Substitutions in a minibinder against a Dyadobacter response regulator receiver

The target was a response regulator receiver protein from Dyadobacter, possibly a single domain of a larger protein. The binding site spanned several helices, strand residues and the adjoining loops.

Target sequence: MSILYVDHEINNLNSFKATFRRDAKIYLAKSTEEGLKILDEHKIDVIFADHQMPEMTGLEFLKHASNQYPSSMRVLLTGNAYTEEFRWAAGKGYFHSYVNKPWDEQQLRTLMVSRLY

Starting minibinder, 87 residues: MELWQIFNKLQFAAADGDDEKIIQLLKDLEEFVKKKGKVPVAKASISFLKWLLKQHKLSKKARKEIKKAIKKLKKELKKAEKKAAAQ

This is the structural model for those sequences.
Amino acid sequence: MSILYVDHEINNLNSFKATFRRDAKIYLAKSTEEGLKILDEHKIDVIFADHQMPEMTGLEFLKHASNQYPSSMRVLLTGNAYTEEFRWAAGKGYFHSYVNKPWDEQQLRTLMVSRLY
Amino acid sequence: MELWQIFNKLQFAAADGDDEKIIQLLKDLEEFVKKKGKVPVAKASISFLKWLLKQHKLSKKARKEIKKAIKKLKKELKKAEKKAAAQ
Repeated sequence: MSILYVDHEINNLNSFKATFRRDAKIYLAKSTEEGLKILDEHKIDVIFADHQMPEMTGLEFLKHASNQYPSSMRVLLTGNAYTEEFRWAAGKGYFHSYVNKPWDEQQLRTLMVSRLY
Repeated sequence: MELWQIFNKLQFAAADGDDEKIIQLLKDLEEFVKKKGKVPVAKASISFLKWLLKQHKLSKKARKEIKKAIKKLKKELKKAEKKAAAQ
């Protein structure tokens, strides 16, 4: 199983890898541009994208990924409350699940397992 | 329908406060877990429902039904564990 985590904060990237490196092959991207390059180069089973990024939001990134890499499970990580925009975007298939930050390690593992079955 | 699709639909039904959809999806999840008969599926499903109880404002009816589903899934987990140990 291969995981892509997109987040502009290097400490978040390092923490995610340290937490999940024994569960899956972890690819880290510190920008949405780097994330798209990884998706071009590798088959990614699950994408986790932080929403609050300066150049492109995680939602915008996952929308692009849904068009070009539709087989990946797409998860939005957000500090924001659930909104009508998020509900509408999920209805369009831009993302499959959202997780409130700070994320719960067990919840992310649960989503990873659900991708396999 | 796949496990992640059931989880996805449950998460949004809970956010919408749609008790009837929650109840139907809980039945779908219970049947899925029983049919698969696998330890990771039962464990993930129990963990997801516990998370669902923490993340959303739910009616008393929905909370009761989710807790009932967790009890049923724990029974399915025990069955799956016995099957795995026998192999």

All structures and binding outcomes described here were predicted by computation, and none was measured in an experiment.

In the starting model, the binder's first helix laid L3, W4 and F7 around target S114, hydrogen-bonded through Q11 to the target strand at S97 and Y98, and reached target Y82 and R87 with A15 and D16. Its third helix ran along target Y117, V113 and Q107. Each design was made from the current lead, the best binder so far, and compared with it.

The first design, F7I, was classed as affinity-reducing in the prediction. Binder F7 had rested against target T110 and S114, whereas isoleucine only grazed T110 and L111. Binder E2, L3 and W4 also lost contacts, although K38 and A44 gained some. The shorter, branched side chain probably could not fill the space the ring had occupied.

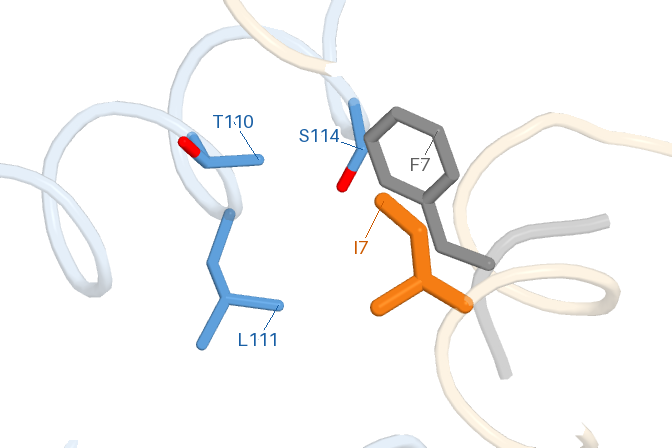
F7I beside target T110, L111 and S114, with the old side chain gray, the new one orange and target residues blue. The close-ups each come from a single predicted structure, whose polar contacts are dashed; a bond that most other predictions lack is treated as absent in the text.

Under W4N, predicted binding to the target was worse. The tryptophan in the first helix had covered target M73, H96 and S114. Asparagine kept M73 and S114 but lost H96, suggesting that a small polar amide was a poor replacement for the broad indole surface.

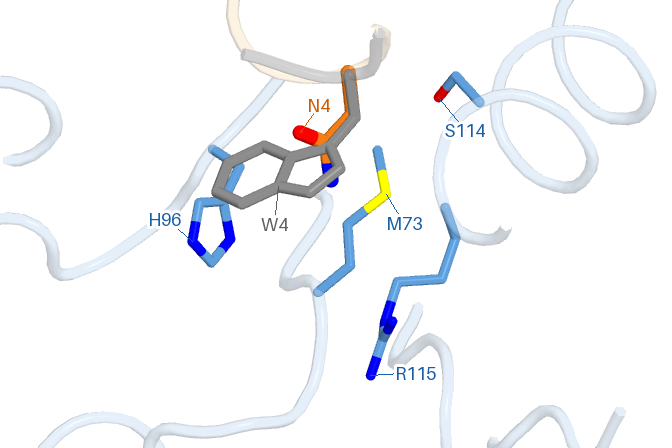
W4N with target M73, H96, S114 and R115.

Between the current lead and the L3S/D16P variant, the better predicted binder was the lead, by far. Binder L3 had packed against target S114 and Y117, and D16 had formed a salt bridge with target R87. The variant could not be placed reliably, so its contacts were unknown. Serine offers little nonpolar surface, while proline removes the charge and can distort a helix, so either could have been responsible.

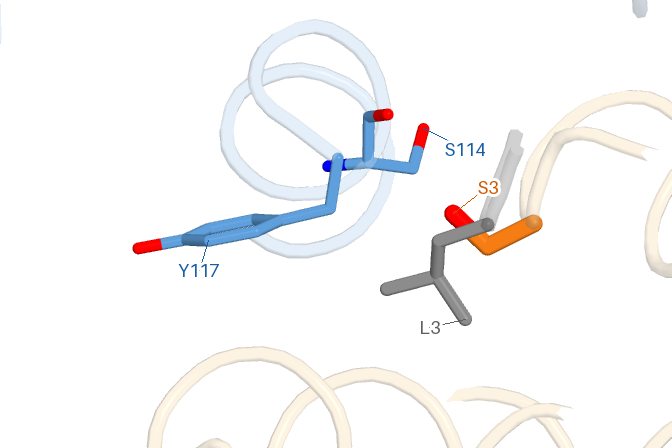
L3S with target S114 and Y117.

With S47E/W51Q in place, the binder roughly matched the current lead in predicted binding. In the third helix, S47 had only brushed target Q106 and T110. Glutamate packed against Q106 but brought its negative charge near target D104. Binder Q51 kept the tryptophan's contact with target Q107 and hydrogen-bonded to D104, while binder Q55 gained a hydrogen bond to Q107. Gains and repulsion may have cancelled, and the pair was not carried forward.

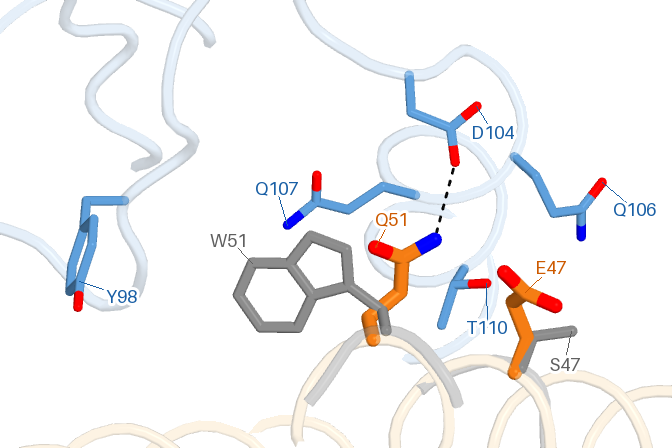
S47E/W51Q with target Y98, D104, Q106, Q107 and T110.

The L3S/V41Y variant was compared with the current lead, and its predicted binding was judged far worse. Binder L3 and V41 had approached target Y117 from the first and third helices, and without them no dependable bound arrangement emerged. Two large losses now shared L3S, which cast suspicion on it, although a bulky tyrosine at position 41 could also have crowded the site.

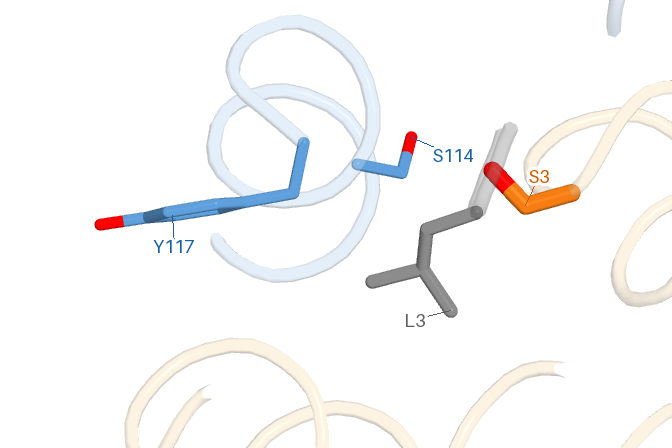
L3S, from the L3S/V41Y design, with target S114 and Y117.

E2G was classed as affinity-enhancing in the prediction and became the current lead. The glutamate, in the loop before the binder's first helix, had leaned on target Y117, which glycine scarcely reached. Reduced contact did not explain the gain, though the glutamate's packing was evidently dispensable.

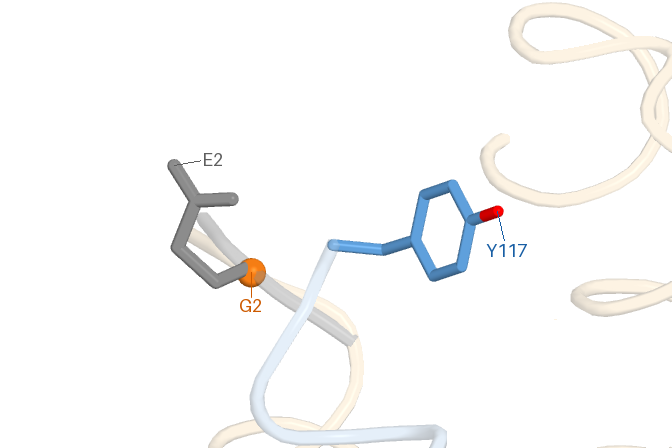
E2G next to target Y117.

Under A15I/F48Y, modelled binding was better, and both substitutions were kept. In the first helix, isoleucine retained alanine's contact with target Y82 while offering the ring more nonpolar surface. In the third, F48 had hardly met target T110, whereas tyrosine packed against T110 and L111. Binder F12 lost its contact with target Y98. Fuller packing at either substituted position could have accounted for the gain.

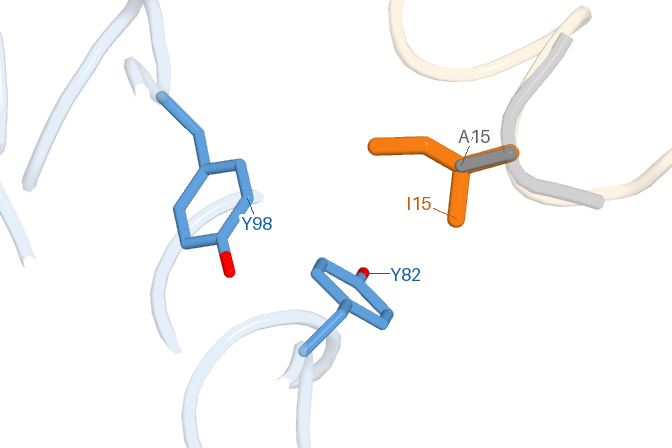
A15I with target Y82 and Y98.

Of the current lead and the D28E variant, neither was predicted to be the better binder, so the lead stood. Position 28, in the binder's second helix, made no lasting contact with the target as either residue. Lengthening an acidic side chain there apparently mattered little.

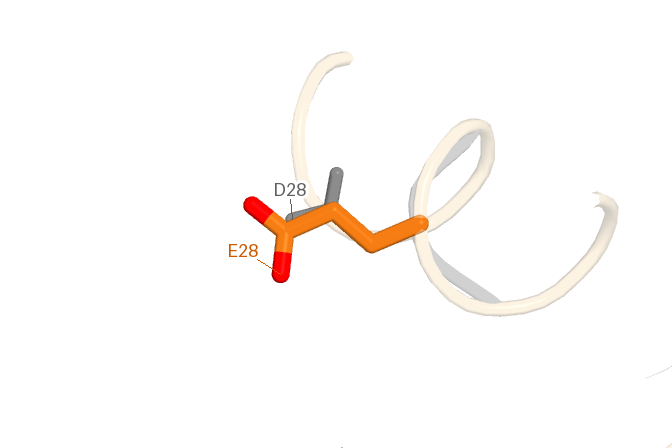
D28E, with no target residue near enough to be drawn.

With P40E/S47E in place, the binder was predicted to perform about as well as the current lead. In the third helix, E40 kept proline's contact with target Y117, added a hydrogen bond to it and reached target V113. Binder S47 had by now been hydrogen-bonding to target Q106 and packing against T110, while E47 only packed against Q106. One change may have offset the other, and neither was retained.

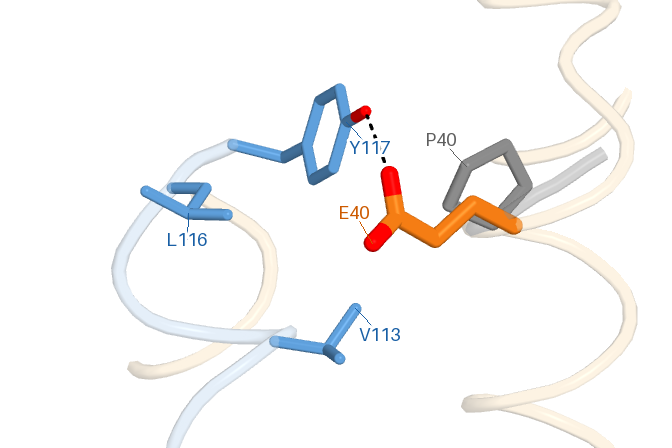
P40E with target V113, L116 and Y117.

When L3Q/Y48F was assessed against the current lead, its computed binding was far worse. Binder L3 had contacted target S114 and Y117, and Y48 had contacted target T110 and L111, but the variant's placement was too uncertain to read. Earlier leads had docked with F48, so the polar replacement of L3 was the likelier cause, though it was not tested alone.

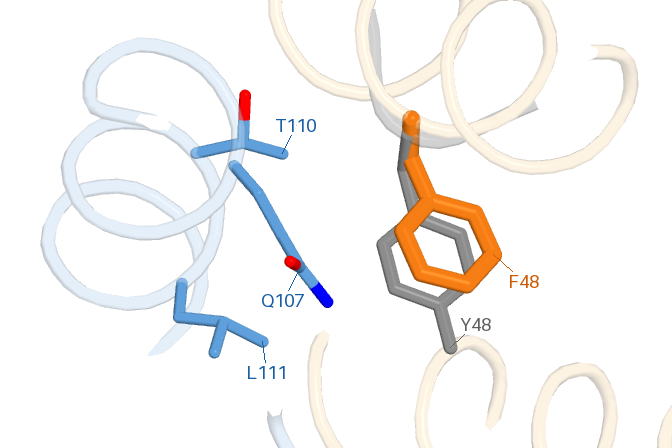
Y48F with target Q107, T110 and L111.

The prediction classed Y48M/W51I as affinity-reducing. Methionine only skimmed target T110, where tyrosine had packed against both T110 and L111, and isoleucine preserved the contact with target Q107. Elsewhere, binder Q11 lost its hydrogen bond to target S97, while binder F7 gained packing on T110 and Q55 a hydrogen bond to Q107. Losing the ring at position 48 was a plausible cause, but could not be separated from W51I.

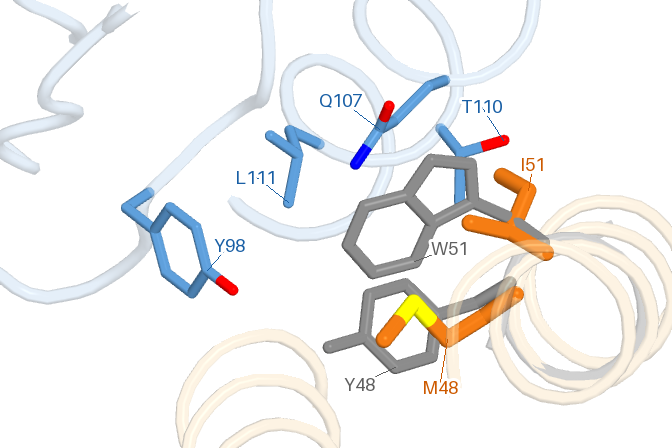
Y48M/W51I with target Y98, Q107, T110 and L111.

Under Q11N, binding was predicted to be far worse. Glutamine had hydrogen-bonded to target S97 and the backbone of Y98, and had also packed against Y98. Asparagine made only glancing contact with Y98. It carries the same amide on a side chain one carbon shorter, so this single substitution suggested that reaching the target strand was crucial.

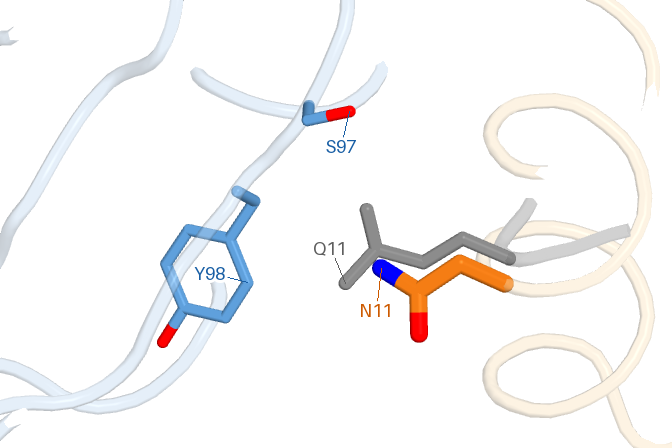
Q11N with target S97 and Y98.

Between the current lead and N8G/W51Q, the better predicted binder was the variant, which took over as lead. In the first helix, N8 had packed against target H96 and hydrogen-bonded to its backbone, while glycine only brushed H96 and S97. Binder F12 now reached H96, and Q11 lost its bond to S97. Binder Q51 stayed against target Q107, to which Q55 gained a hydrogen bond. Removing the side chain at position 8 may have let the helix settle differently, but neither substitution was tested alone.

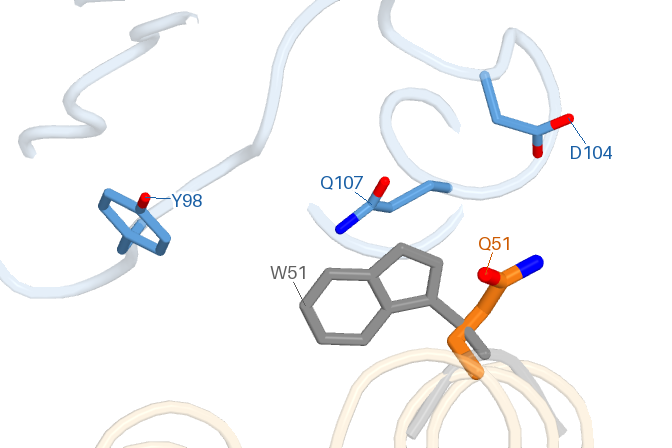
W51Q with target Y98, D104 and Q107.

With F7S/Q11L in place, the binder fell far short of the current lead in predicted binding. Serine gave up the phenylalanine's packing against target S114 and found no stable contact. Leucine lay against target S97 and Y98, but its side chain could not replace glutamine's hydrogen bond to the Y98 backbone. Given the earlier single substitutions at these positions, both losses probably contributed.

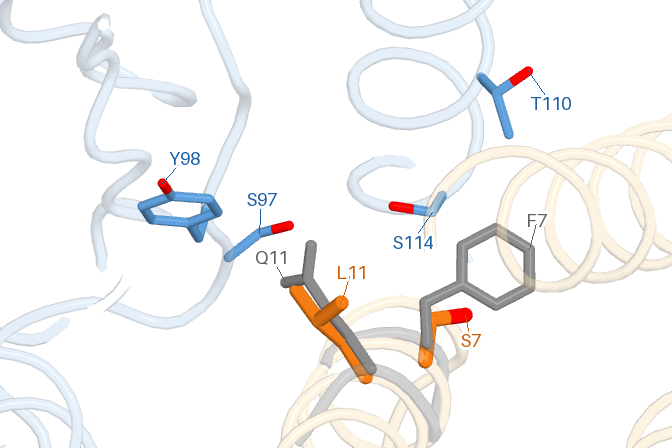
F7S/Q11L with target S97, Y98, T110 and S114.

The G8N/I15A variant was set against the current lead, and its modelled binding was judged far worse. Both substitutions restored starting residues: N8 again packed against target H96, and A15 still touched target Y82. Binder F12 shifted from H96 to Y82, and Q11 regained its bond to target S97. These contacts did not explain so large a loss, though the result suggested that G8, I15 or both were valuable.

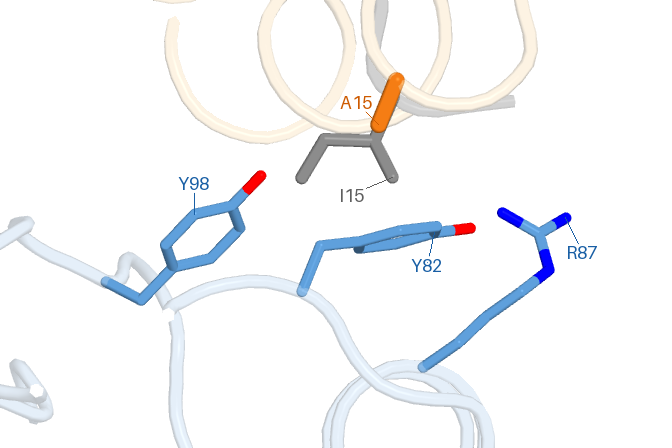
I15A with target Y82, R87 and Y98.

K38Q was classed as affinity-neutral in the prediction and was not kept. From this binder loop, lysine and glutamine alike made only marginal contact with target Y117, so the positive charge seemed to contribute little.

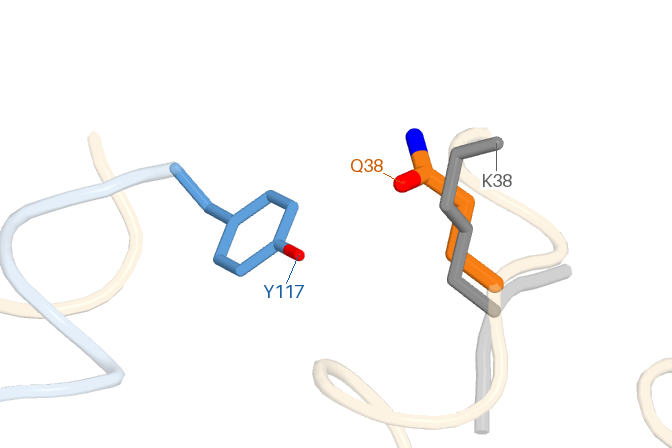
K38Q near target Y117.

Under Q11H/V41L, computed binding was far worse. Histidine stayed against target Y98 but lacked the backbone hydrogen bond, while leucine preserved valine's contact with target Y117. Binder F12 again moved from target H96 to Y82, and K38 gained packing on Y117. Every replacement of Q11 had lost the same bond, making Q11H the stronger suspect without clearing V41L.

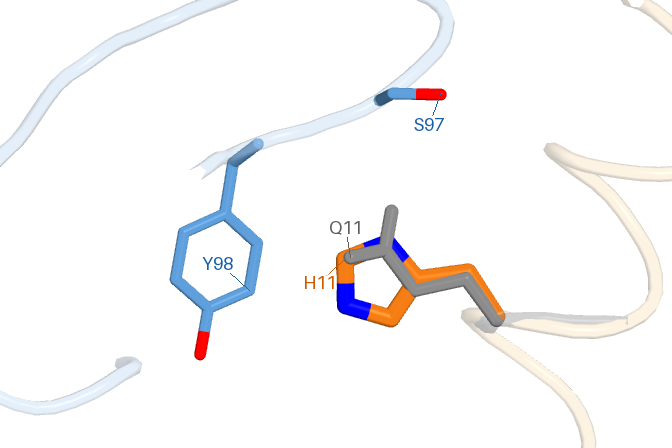
Q11H with target S97 and Y98.

Of the current lead and the F7Y variant, neither came out ahead in predicted binding, and F7 stayed. Tyrosine packed against target S114 just as phenylalanine had. Alongside the isoleucine and serine designs, this suggested that the aromatic ring mattered and an added hydroxyl was tolerated.

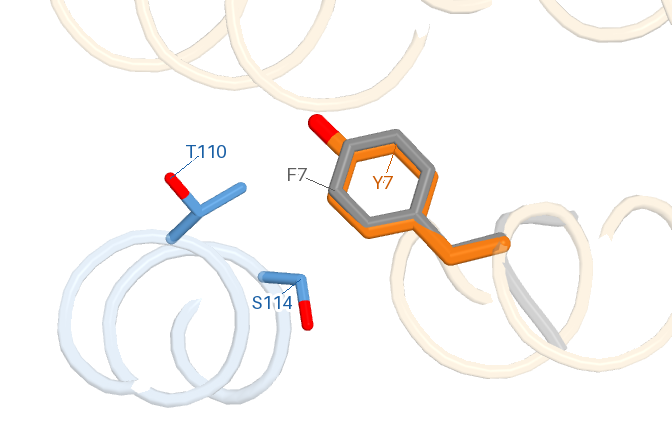
F7Y with target T110 and S114.

The best design overall carried E2G/N8G/A15I/F48Y/W51Q. It was predicted to bind far better than the starting design, and its interface was modelled with confidence.

Final sequence: MGLWQIFGKLQFAAIDGDDEKIIQLLKDLEEFVKKKGKVPVAKASISYLKQLLKQHKLSKKARKEIKKAIKKLKKELKKAEKKAAAQ

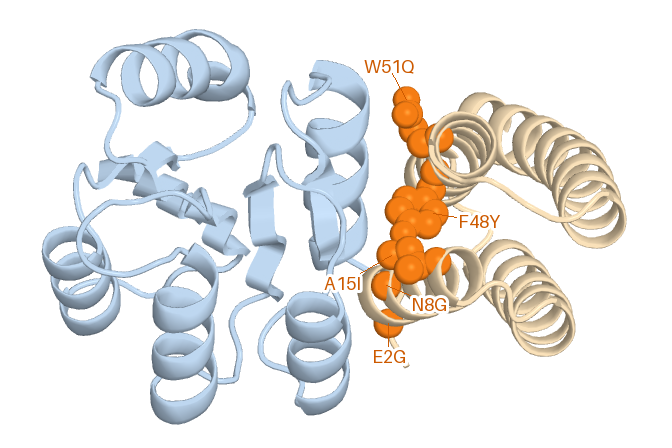
The final complex, with the target pale blue, the binder pale orange and side chains that differ from the start as orange spheres.

Against this target, the predictions favored a first helix with glutamine at position 11, hydrogen-bonded to the backbone of target Y98. They also favored tryptophan at 4 across target M73, H96, S114 and R115, an aromatic ring at 7 against S114 and, judging from paired substitutions, leucine at 3 against S114 and Y117. Glycine was preferred to glutamate at 2, while glycine at 8 and isoleucine at 15, the latter against target Y82, were supported only in combinations. Binder F12 against target A90, F95 and H96, and the salt bridge from binder D16 to target R87, completed this face without being tested individually.

In the third helix, the favored design placed P40 and V41 against target Y117, A44 against V113, S47 and Y48 against T110, and Q51 and Q55 against Q107. The modest changes at binder positions 28 and 38 made little difference. The predictions argued against shortening or replacing Q11 and removing the rings at 4 or 7. Less directly, they argued against polar residues at 3, methionine at 48, and restoring asparagine at 8 together with alanine at 15.